# A nanobody against a RelE/ParE family toxin

The target is a type II toxin-antitoxin system RelE/ParE family toxin from Planctomycetia.

Target sequence: MAHTVIVFPQARADVRRNAEWLRRHFSARSADRWNDGIIAAIQTLANSPERCPQADEADDLGIDLRVLLSGRRPQVFRILFTFDAITVNVHRVRHAAQDRLTEDDI

Starting nanobody, numbered sequentially along the chain: QVQLVESGGGLVQPGGSLRLSCAASGFSFSDATMNWYRQVPGQGLEWVTSISTGGTIKYADSVKGRFTVSRDNPKSTVSLQMNSLKPEDTGVYYCMAQLSGEEMIFHWGQGTQVTVSS

The two are predicted to dock like this:
């Protein structure tokens, strides 16, 4: 069953911020390739989002927060989401080396 | 409730044609960029074509010149005319609606099977 995938404003901002950083420090091509890859990864969550493991901070936050890793070292990003039977909600897209999420991040 | 229902798939010989249709309901169709994706057996999803709210059309290189996308906003449908079909076009074809506002939203259909074989 395909899920509706919703990318929340803070996750969109996370993606835009990193794409802008890549554009400034590398190239428009690098930024576009990375952006396309992140969006493609997010879209895979439409099918079987339960395949993704819980994020490390899921217990602390008291929610079933899942993580999908996208990219390759050293540029690995955590796509952090929750889901129900029909919807996937993408909360954040954070570099894998960033600090754990807190309640303010969601 | 949001629904996207694809139809028009089937079995066709190489060189043949099929016309896929996607009927949409439960959201503002005219505000969505409409997409076709396909899933080739044993591979990931491949983007095929997009048609924007303003009518701008883009195609993957592998289908340019053979496939034509169109939309009918009053009927809330998007169609994909597929000509000169090849065995590598075999897959499940999905309609996807992308809405952008404060949130970015992707609605997916259930897919329709296209098989190109002798």
């Amino acid at each position: 069953m395909a899920h509706t995938v919703i990318v929340f404003p803070q996750a969109r901002a996370d993606v835009r911020r990193n794409a802008e950083w890549l554009r400034r420090h590398f190239s428009a091509r690098s930024a576009d390739r990375w952006n396309d890859g992140i969006i493609a990864a997010i879209q895979t969550l439409a099918n079987s989002p339960e395949r993704c493991p819980q994020a490390d901070e899921a217990d602390d936050l008291g929610i079933d927060l899942r993580v999908l890793l996208s990219g390759r070292r050293p540029q690995v990003f955590r796509i952090l989401f929750t889901f129900d039977a029909i919807t996937v909600n993408v909360h954040r897209v954070r570099h894998a080396a960033q600090d754990r999420l807190t309640e303010d991040d969601i | 409730q949001v629904q996207l229902v694809e139809s028009g798939g089937g079995l066709v010989q190489p060189g043949g044609s099929l016309r896929l249709s996607c009927a949409a309901s439960g959201f503002s169709f005219s505000d969505a960029t409409m997409n076709w994706y396909r899933q080739v057996p044993g591979q990931g999803l491949e983007w095929v074509t997009s048609i924007s709210t303003g009518g701008t059309i883009k195609y993957a290189d592998s289908v340019k010149g053979r496939f034509t996308v169109s939309r009918d906003n009053p009927k809330s449908t998007v169609s994909l005319q597929m000509n000169s079909l090849k065995p590598e076009d075999t897959g499940v074809y999905y309609c996807m609606a992308q809405l952008s506002g404060e949130e970015m939203i992707f609605h997916w259909g259930q897919g329709t099977q296209v098989t190109v074989s002798s």

All structures and binding outcomes here come from computation, and none has been measured.

## CDR3 position 104

What does M104W do? In the nanobody's CDR3 loop, Met104 makes a backbone-to-backbone hydrogen bond with the target's Val7 and rests against that residue.

The swap is predicted to boost binding, and this design becomes the parent sequence for the next round. Trp104 keeps the Val7 contacts and also reaches the target's helical residues Arg12, Val15, Arg16 and Ile39. The broad indole ring probably buries surface that methionine leaves open, outweighing some contacts lost by the binder's Gly101 and Glu103.

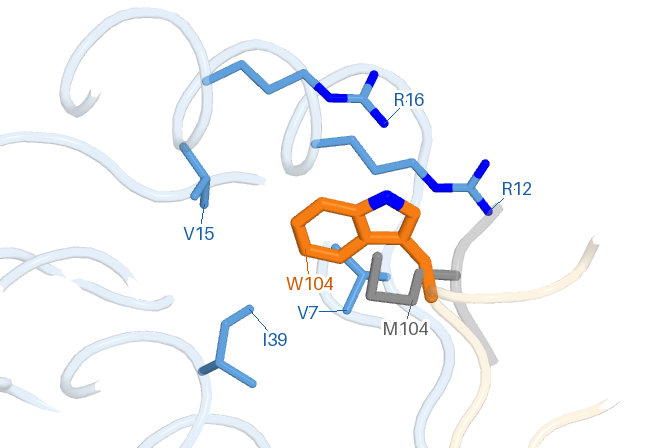
M104W beside target Val7, Arg12, Val15, Arg16 and Ile39, with the old side chain gray, the new one orange and target residues blue. These views use one predicted model apiece and draw its polar contacts as dashes; some don't hold up in repeat predictions, and the text doesn't count them.

## CDR3 along the target's first strand

What happens with W104Y and F106Y together? Like Trp104, the binder's Phe106 pairs its backbone with the target's strand, in its case at Val5, and it packs against target Val5 and Gln43.

This variant is expected to be a much weaker binder. It has no reliable modelled pose, so any explanation is tentative: tyrosine is smaller than tryptophan, and both swaps bring a hydroxyl toward largely nonpolar surface.

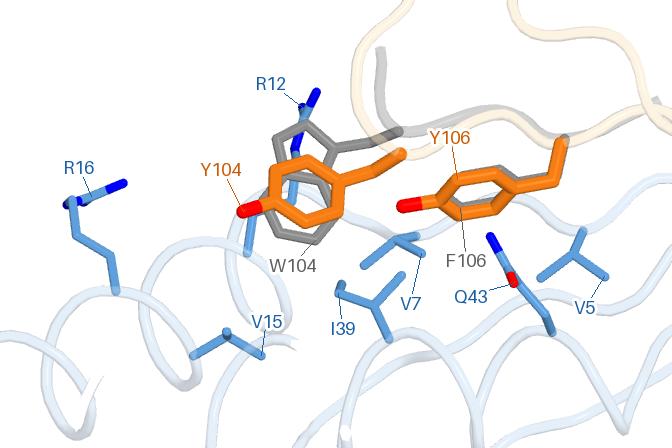
W104Y and F106Y near target Val5, Val7, Arg12, Ile39 and Gln43.

How about W104Q, I105L and H107Q? Alongside Trp104, the binder's Ile105 leans on target Ile6, while His107 touches target Thr4 and hydrogen-bonds to it.

The trio is predicted to diminish binding sharply, leaving no dependable pose. Putting polar glutamine in place of the indole is a plausible cause, though the other swaps may contribute.

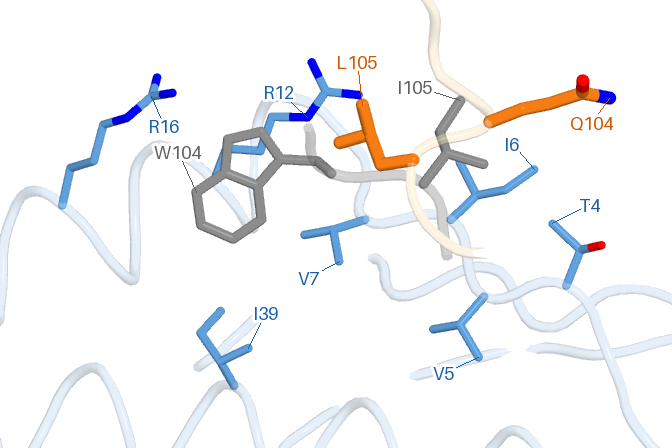
W104Q and I105L, placed on the parent's pose, near target Ile6, Val7, Arg12 and Ile39.

Can W104L, I105M and F106V serve along the strand? The outgoing residues cover target Val7, Ile6 and Val5, respectively.

The combination is expected to hurt badly, and the model cannot place it with confidence. All the replacements are hydrophobic, which suggests that size and shape matter as well as greasiness.

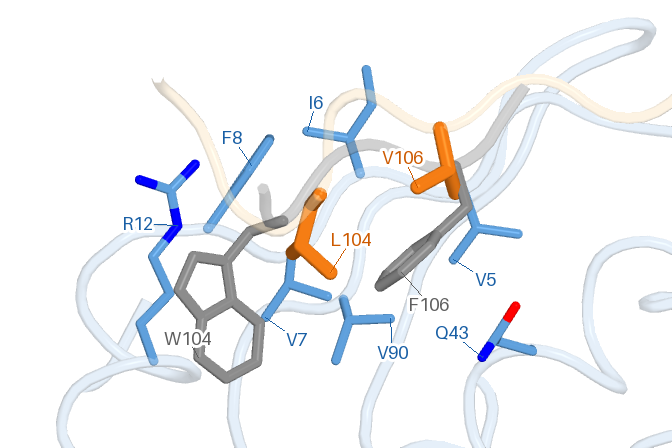
W104L and F106V, overlaid on the parent's pose, near target Val5, Val7, Arg12 and Gln43.

What of W104L, I105E and F106M? These replace the same residues over target Val5 to Val7, this time introducing a charge at the Ile6 contact.

A far weaker binder is expected, with no settled pose. Leucine and methionine may cover less than the rings do, and glutamate is an unlikely partner for isoleucine.

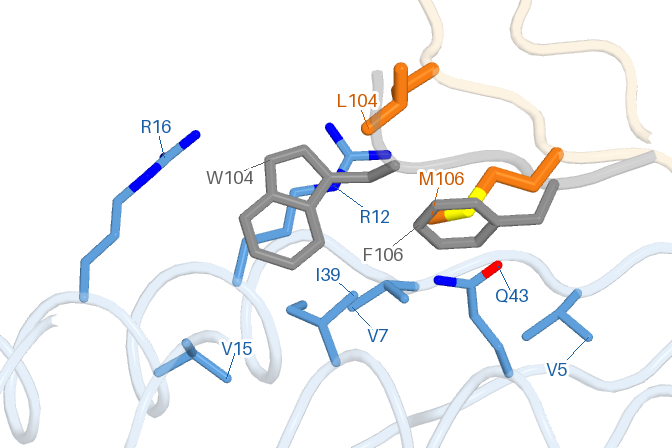
W104L and F106M, set on the parent's pose, near target Val5, Val7, Val15, Ile39 and Gln43.

Where do W104F, F106I and H107T lead? They alter the binder's contacts with target Val7 and the helices, with Val5 and Gln43, and with Thr4.

Together they are predicted to diminish binding greatly, and the pose is uncertain. An aromatic ring at 104 is apparently not enough when positions 106 and 107 also shrink.

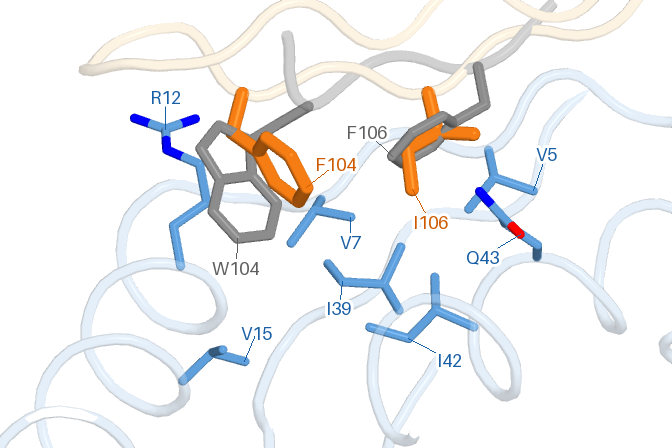
W104F and F106I near target Val5, Val7, Val15, Ile39 and Gln43.

How does the loop take W104L, I105H and F106Q? The parent has hydrophobic side chains at each of these positions, facing target Val7, Ile6 and Val5.

The set is expected to hurt severely. Without a trustworthy pose, the best guess is that a smaller residue and polar neighbors give up too much nonpolar packing.

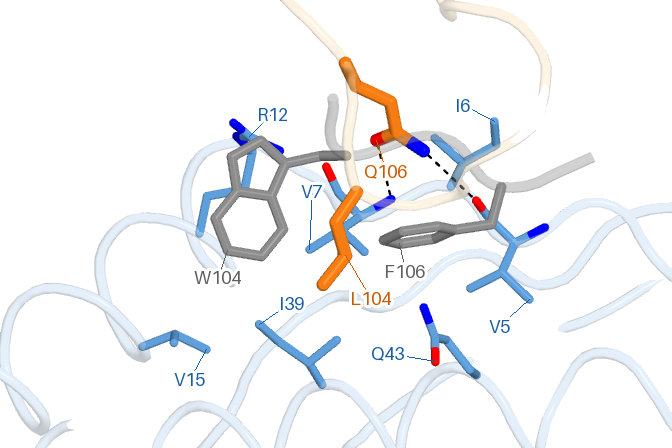
W104L and F106Q near target Val5, Ile6, Val7, Ile39 and Gln43.

What does F106H do on its own? It exchanges the ring lying against target Val5 and Gln43 for another aromatic ring.

This single swap is predicted to diminish binding steeply, and no convincing pose emerges. Here the loss can be assigned to position 106. Histidine is smaller and more polar than phenylalanine, so the site probably needs a well-fitting nonpolar ring.

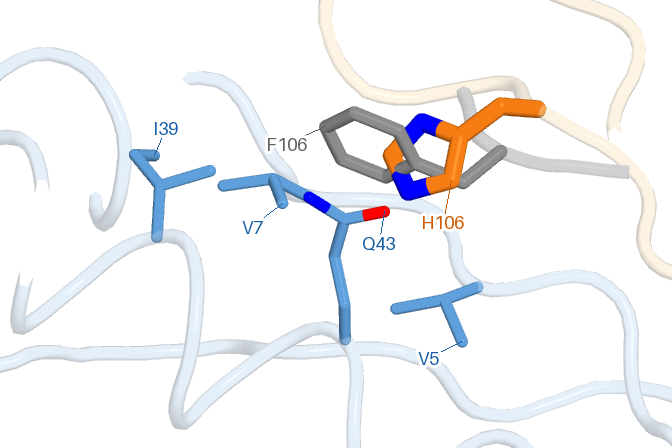
F106H, placed on the parent's pose, near target Val5, Val7, Ile39 and Gln43.

What comes of I105Y, F106L and H107K? These leave Trp104 alone and replace the binder residues touching target Ile6, Val5, Gln43 and Thr4.

The result is expected to be a much weaker binder, again without a reliable pose. Losing Phe106 could account for this, although the neighboring swaps cannot be cleared.

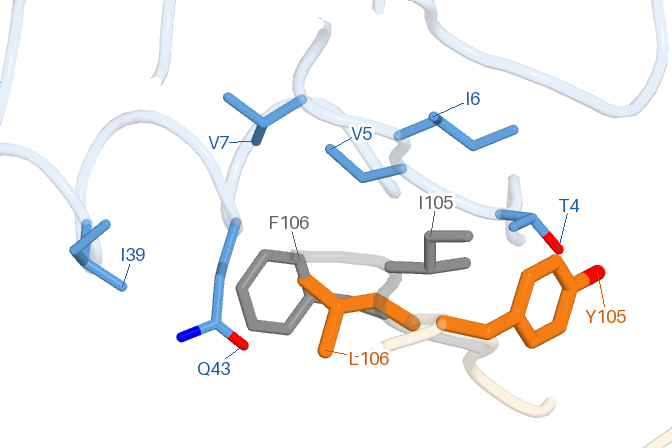
F106L and I105Y, overlaid on the parent's pose, near target Thr4, Val5, Ile6 and Gln43.

And the pair I105L and F106I? Both keep hydrophobic side chains where the binder meets target Ile6, Val5 and Gln43.

They are expected to hurt a great deal, and the model finds no firm placement. Branched isoleucine may be unable to reproduce phenylalanine's flat packing face. None of the swaps since M104W is carried forward.

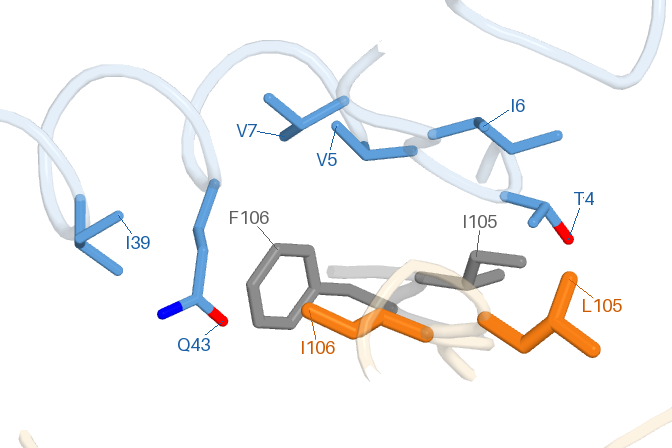
F106I and I105L, set on the parent's pose, near target Val5, Ile6, Ile39 and Gln43.

## The start of CDR3 and the other loops

What follows from Q98F, E102P and E103A, all in CDR3? The binder's Gln98 and Glu102 have no lasting target contact, while Glu103 forms a salt bridge with target Arg16.

The combination is predicted to boost binding and becomes the parent sequence. Phe98 makes no steady contact, Pro102 grazes target Pro9 and Arg12, and Ala103 brushes Ile6 through Pro9. The salt bridge goes, but the binder's Gly101 regains a backbone hydrogen bond to Arg12 that it had at the start. Proline may steady the loop in a useful shape, though no single swap can take the credit.

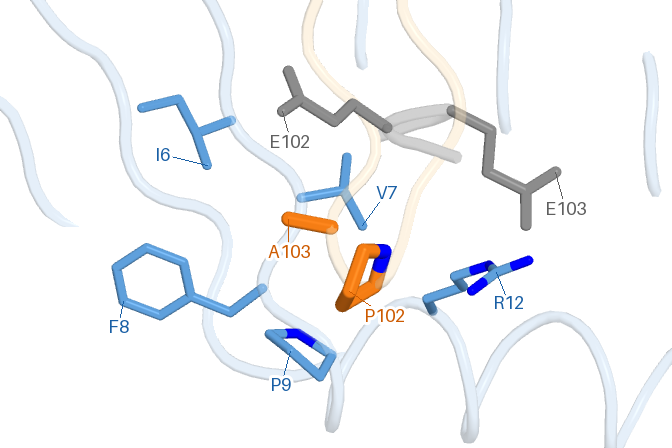
E103A and E102P, with the old binder laid onto the new pose, near target Ile6, Phe8, Pro9 and Arg12.

Does T56I matter? The binder's Thr56 sits in CDR2 and has no steady contact with the target.

Predicted binding is essentially unchanged, and the swap is not kept. Ile56 makes no steady contact either, so its extra hydrophobic surface presumably has nothing to cover.

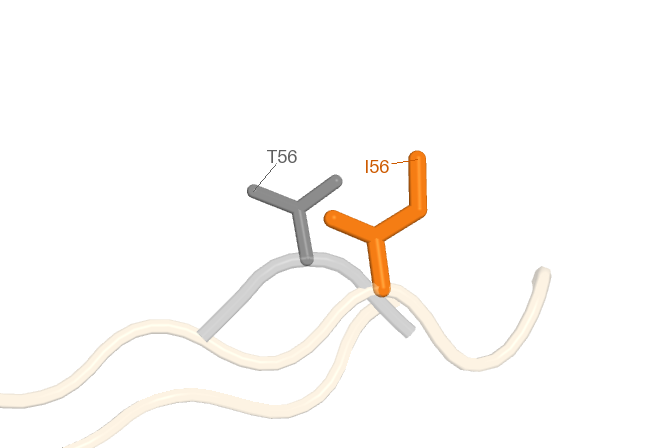
T56I, with no target residue close enough to be drawn.

What is the effect of S100T? In CDR3, Ser100 only skims the target's Arg12.

The added methyl group is predicted to diminish binding heavily, so serine stays. Thr100 skims Arg12 just as serine does, and the contacts do not explain the loss.

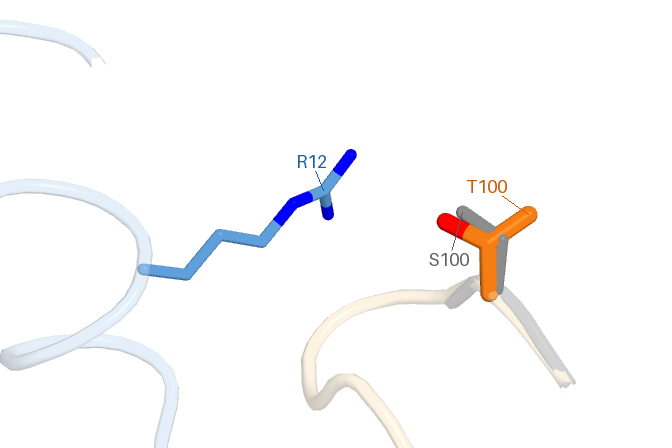
S100T beside target Arg12.

How do D31A and S100D fare? The binder's Asp31, in CDR1, has no steady target contact, and Ser100 has only its light touch on target Arg12.

This design is expected to be a stronger binder, and both swaps enter the parent sequence. Ala31 has no steady contact, while Asp100 forms a salt bridge with Arg12. That pairing of opposite charges is the likeliest source of the gain, although S100D is not tested alone.

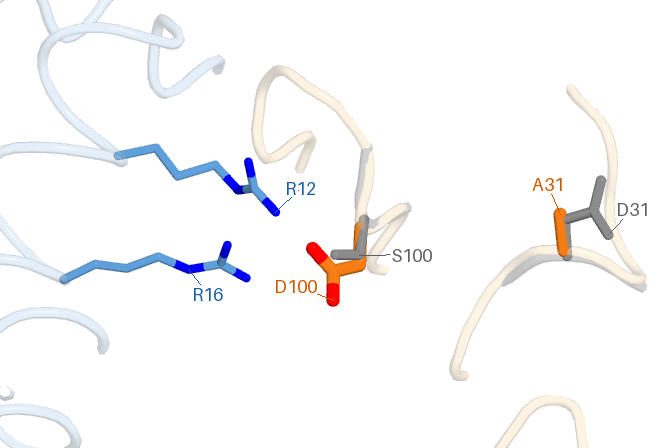
S100D and D31A, with target Arg12 and Arg16.

## CDR3 between strand and helices

What do W104I and F106Y do to this parent? Trp104 now packs against target Val7, Arg12, Val15 and Ile39, and Phe106 against Val5, Ile39 and Gln43.

The pair is expected to hurt considerably. Both backbone pairings survive, but Ile104 misses Val15 and neither new residue packs against Ile39. The binder's Ile105 gains packing on target Ile6, while framework residues Leu45 and Gly109 lose hold of target Met1. Strand pairing seems insufficient without side chains that reach the helices.

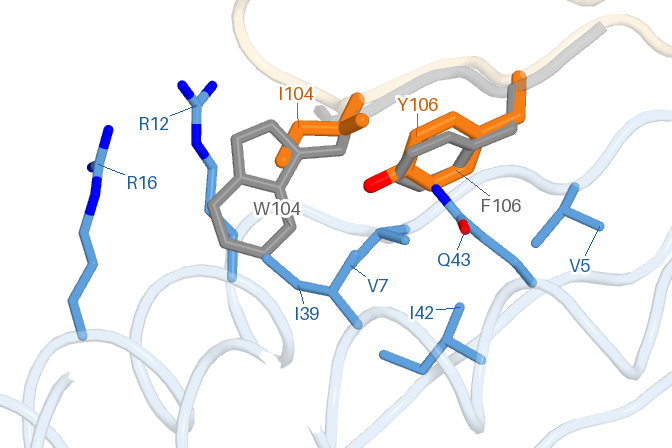
F106Y and W104I near target Val5, Val7, Arg12, Ile39 and Gln43.

What if A103E and W104M restore the starting residues? The binder's Ala103 lightly touches target Ile6 through Pro9 and Arg12, and Trp104 spans Val7 to the helices.

A weaker binder is expected, so the parent stands. Glu103 packs against target Ile6, Phe8 and Pro9, and Ile105 against Ile6, but Met104 falls short of Val15 and Ile39. Gly109 also loses its bond to target Met1. As in the opening round, tryptophan's reach probably matters.

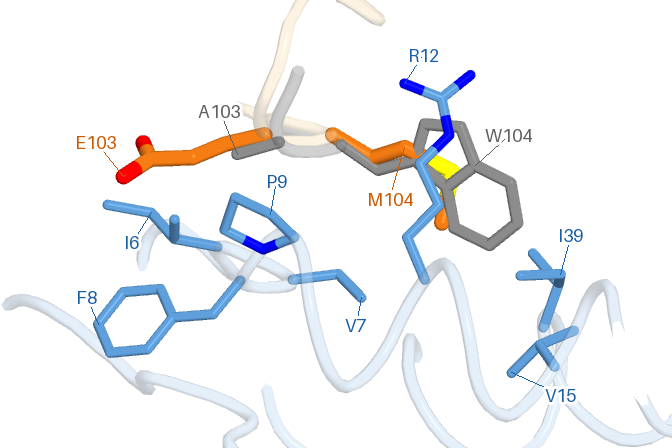
W104M and A103E near target Ile6, Val7, Pro9, Arg12, Val15 and Ile39.

How about G101H with F106Y? The binder's Gly101 hydrogen-bonds through its backbone to target Arg12, and Phe106 lies against Val5, Ile39 and Gln43.

These swaps are predicted to diminish binding drastically. His101 only grazes Arg12, although the backbones of Asp100 and Pro102 pick up hydrogen bonds to it. Tyr106 again lacks the Ile39 contact, and framework packing on target Met1 disappears. The hydroxyl may keep the ring from seating well, but G101H could share the blame.

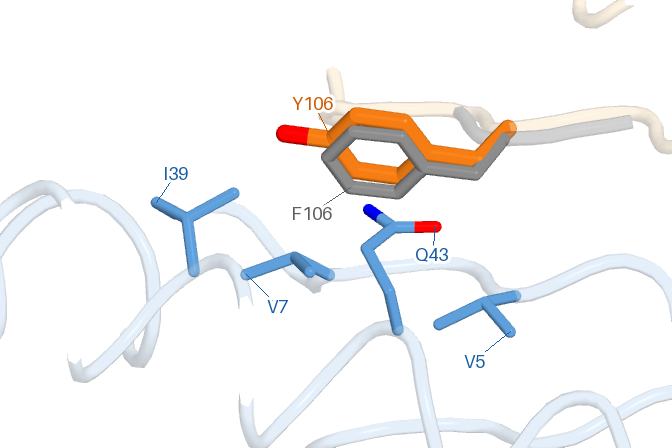
F106Y near target Val5, Val7, Ile39 and Gln43.

What happens with A103Y and I105V? Both outgoing residues touch the target only lightly, Ala103 around Ile6 to Pro9 and Arg12, and Ile105 at Thr4 and Val5.

The variant is expected to be a weaker binder and is set aside. Tyr103 packs against target Ile6, Phe8 and Pro9, while Val105 stays in light contact. The binder's Pro102 gains a backbone hydrogen bond to Arg12, but the Asp100 salt bridge and some packing on target Met1 are lost. Local gains may come at the cost of shifting the loop.

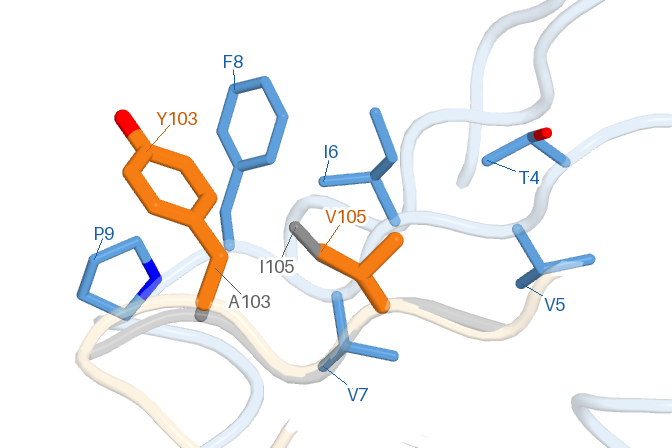
A103Y and I105V near target Thr4, Val5, Ile6, Phe8 and Pro9.

What do P102K, A103N and F106W bring? The binder's Pro102 and Ala103 brush the target around Pro9 and Arg12, while Phe106 rests on Val5, Ile39 and Gln43.

The combination is expected to hurt substantially. Lys102 makes only glancing contact, Asn103 packs against target Ile6 and Phe8, and Trp106 adds Val7 to its position's contacts. However, framework Trp108 trades target Met1 and Gln43 for Ala2, and Leu45 also leaves Met1. The larger ring may displace its neighbors, and lysine puts a positive charge near Arg12.

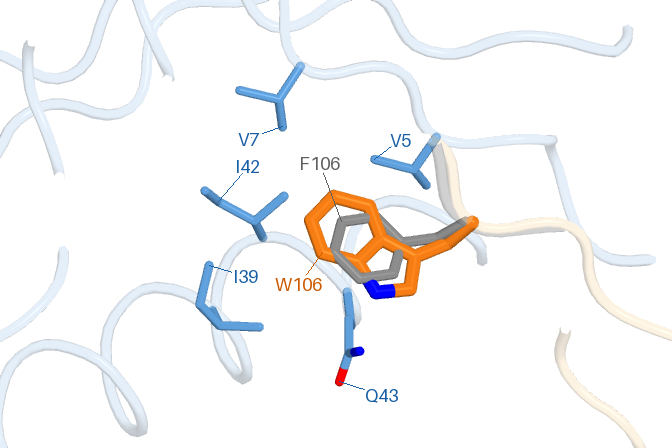
F106W near target Val5, Val7, Ile39 and Gln43.

## The whole interface

The best design carries D31A, Q98F, S100D, E102P, E103A and M104W. It is expected to be a much stronger binder than the starting nanobody, and its interface is modelled with confidence.

Final sequence: QVQLVESGGGLVQPGGSLRLSCAASGFSFSAATMNWYRQVPGQGLEWVTSISTGGTIKYADSVKGRFTVSRDNPKSTVSLQMNSLKPEDTGVYYCMAFLDGPAWIFHWGQGTQVTVSS

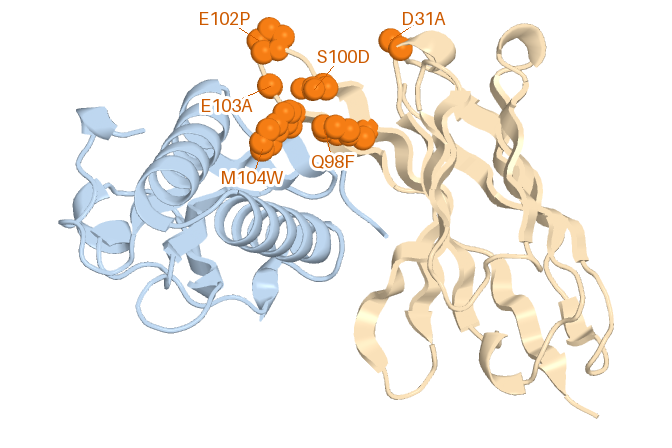
The final complex, with the target pale blue, the binder pale orange and side chains that differ from the start as orange spheres.

The predictions favor a CDR3 that pairs its backbone with the target's strand at Val5 and Val7 while reaching the helices with large hydrophobic side chains. Binder position 104 does best with tryptophan, covering target Val7, Arg12, Val15 and Ile39. Position 106 does best with phenylalanine, against target Val5, Ile39 and Gln43. Every variant replacing either ring is predicted to bind less well, though most also carry other swaps.

Around that core, the favored design meets target Arg12 with a negative charge from Asp100 and a backbone hydrogen bond from Gly101, followed by compact Pro102 and Ala103. The binder's His107 hydrogen-bonds to target Thr4, and Trp108 covers target Gln43 and Ala46. The framework also gathers around target Met1, although those contacts come and go between variants.

The predictions argue against smaller or more polar residues at 104, any departure from phenylalanine at 106, and threonine at 100. They also give no support to extra bulk at 103, where added packing comes with losses elsewhere in every variant that tries it.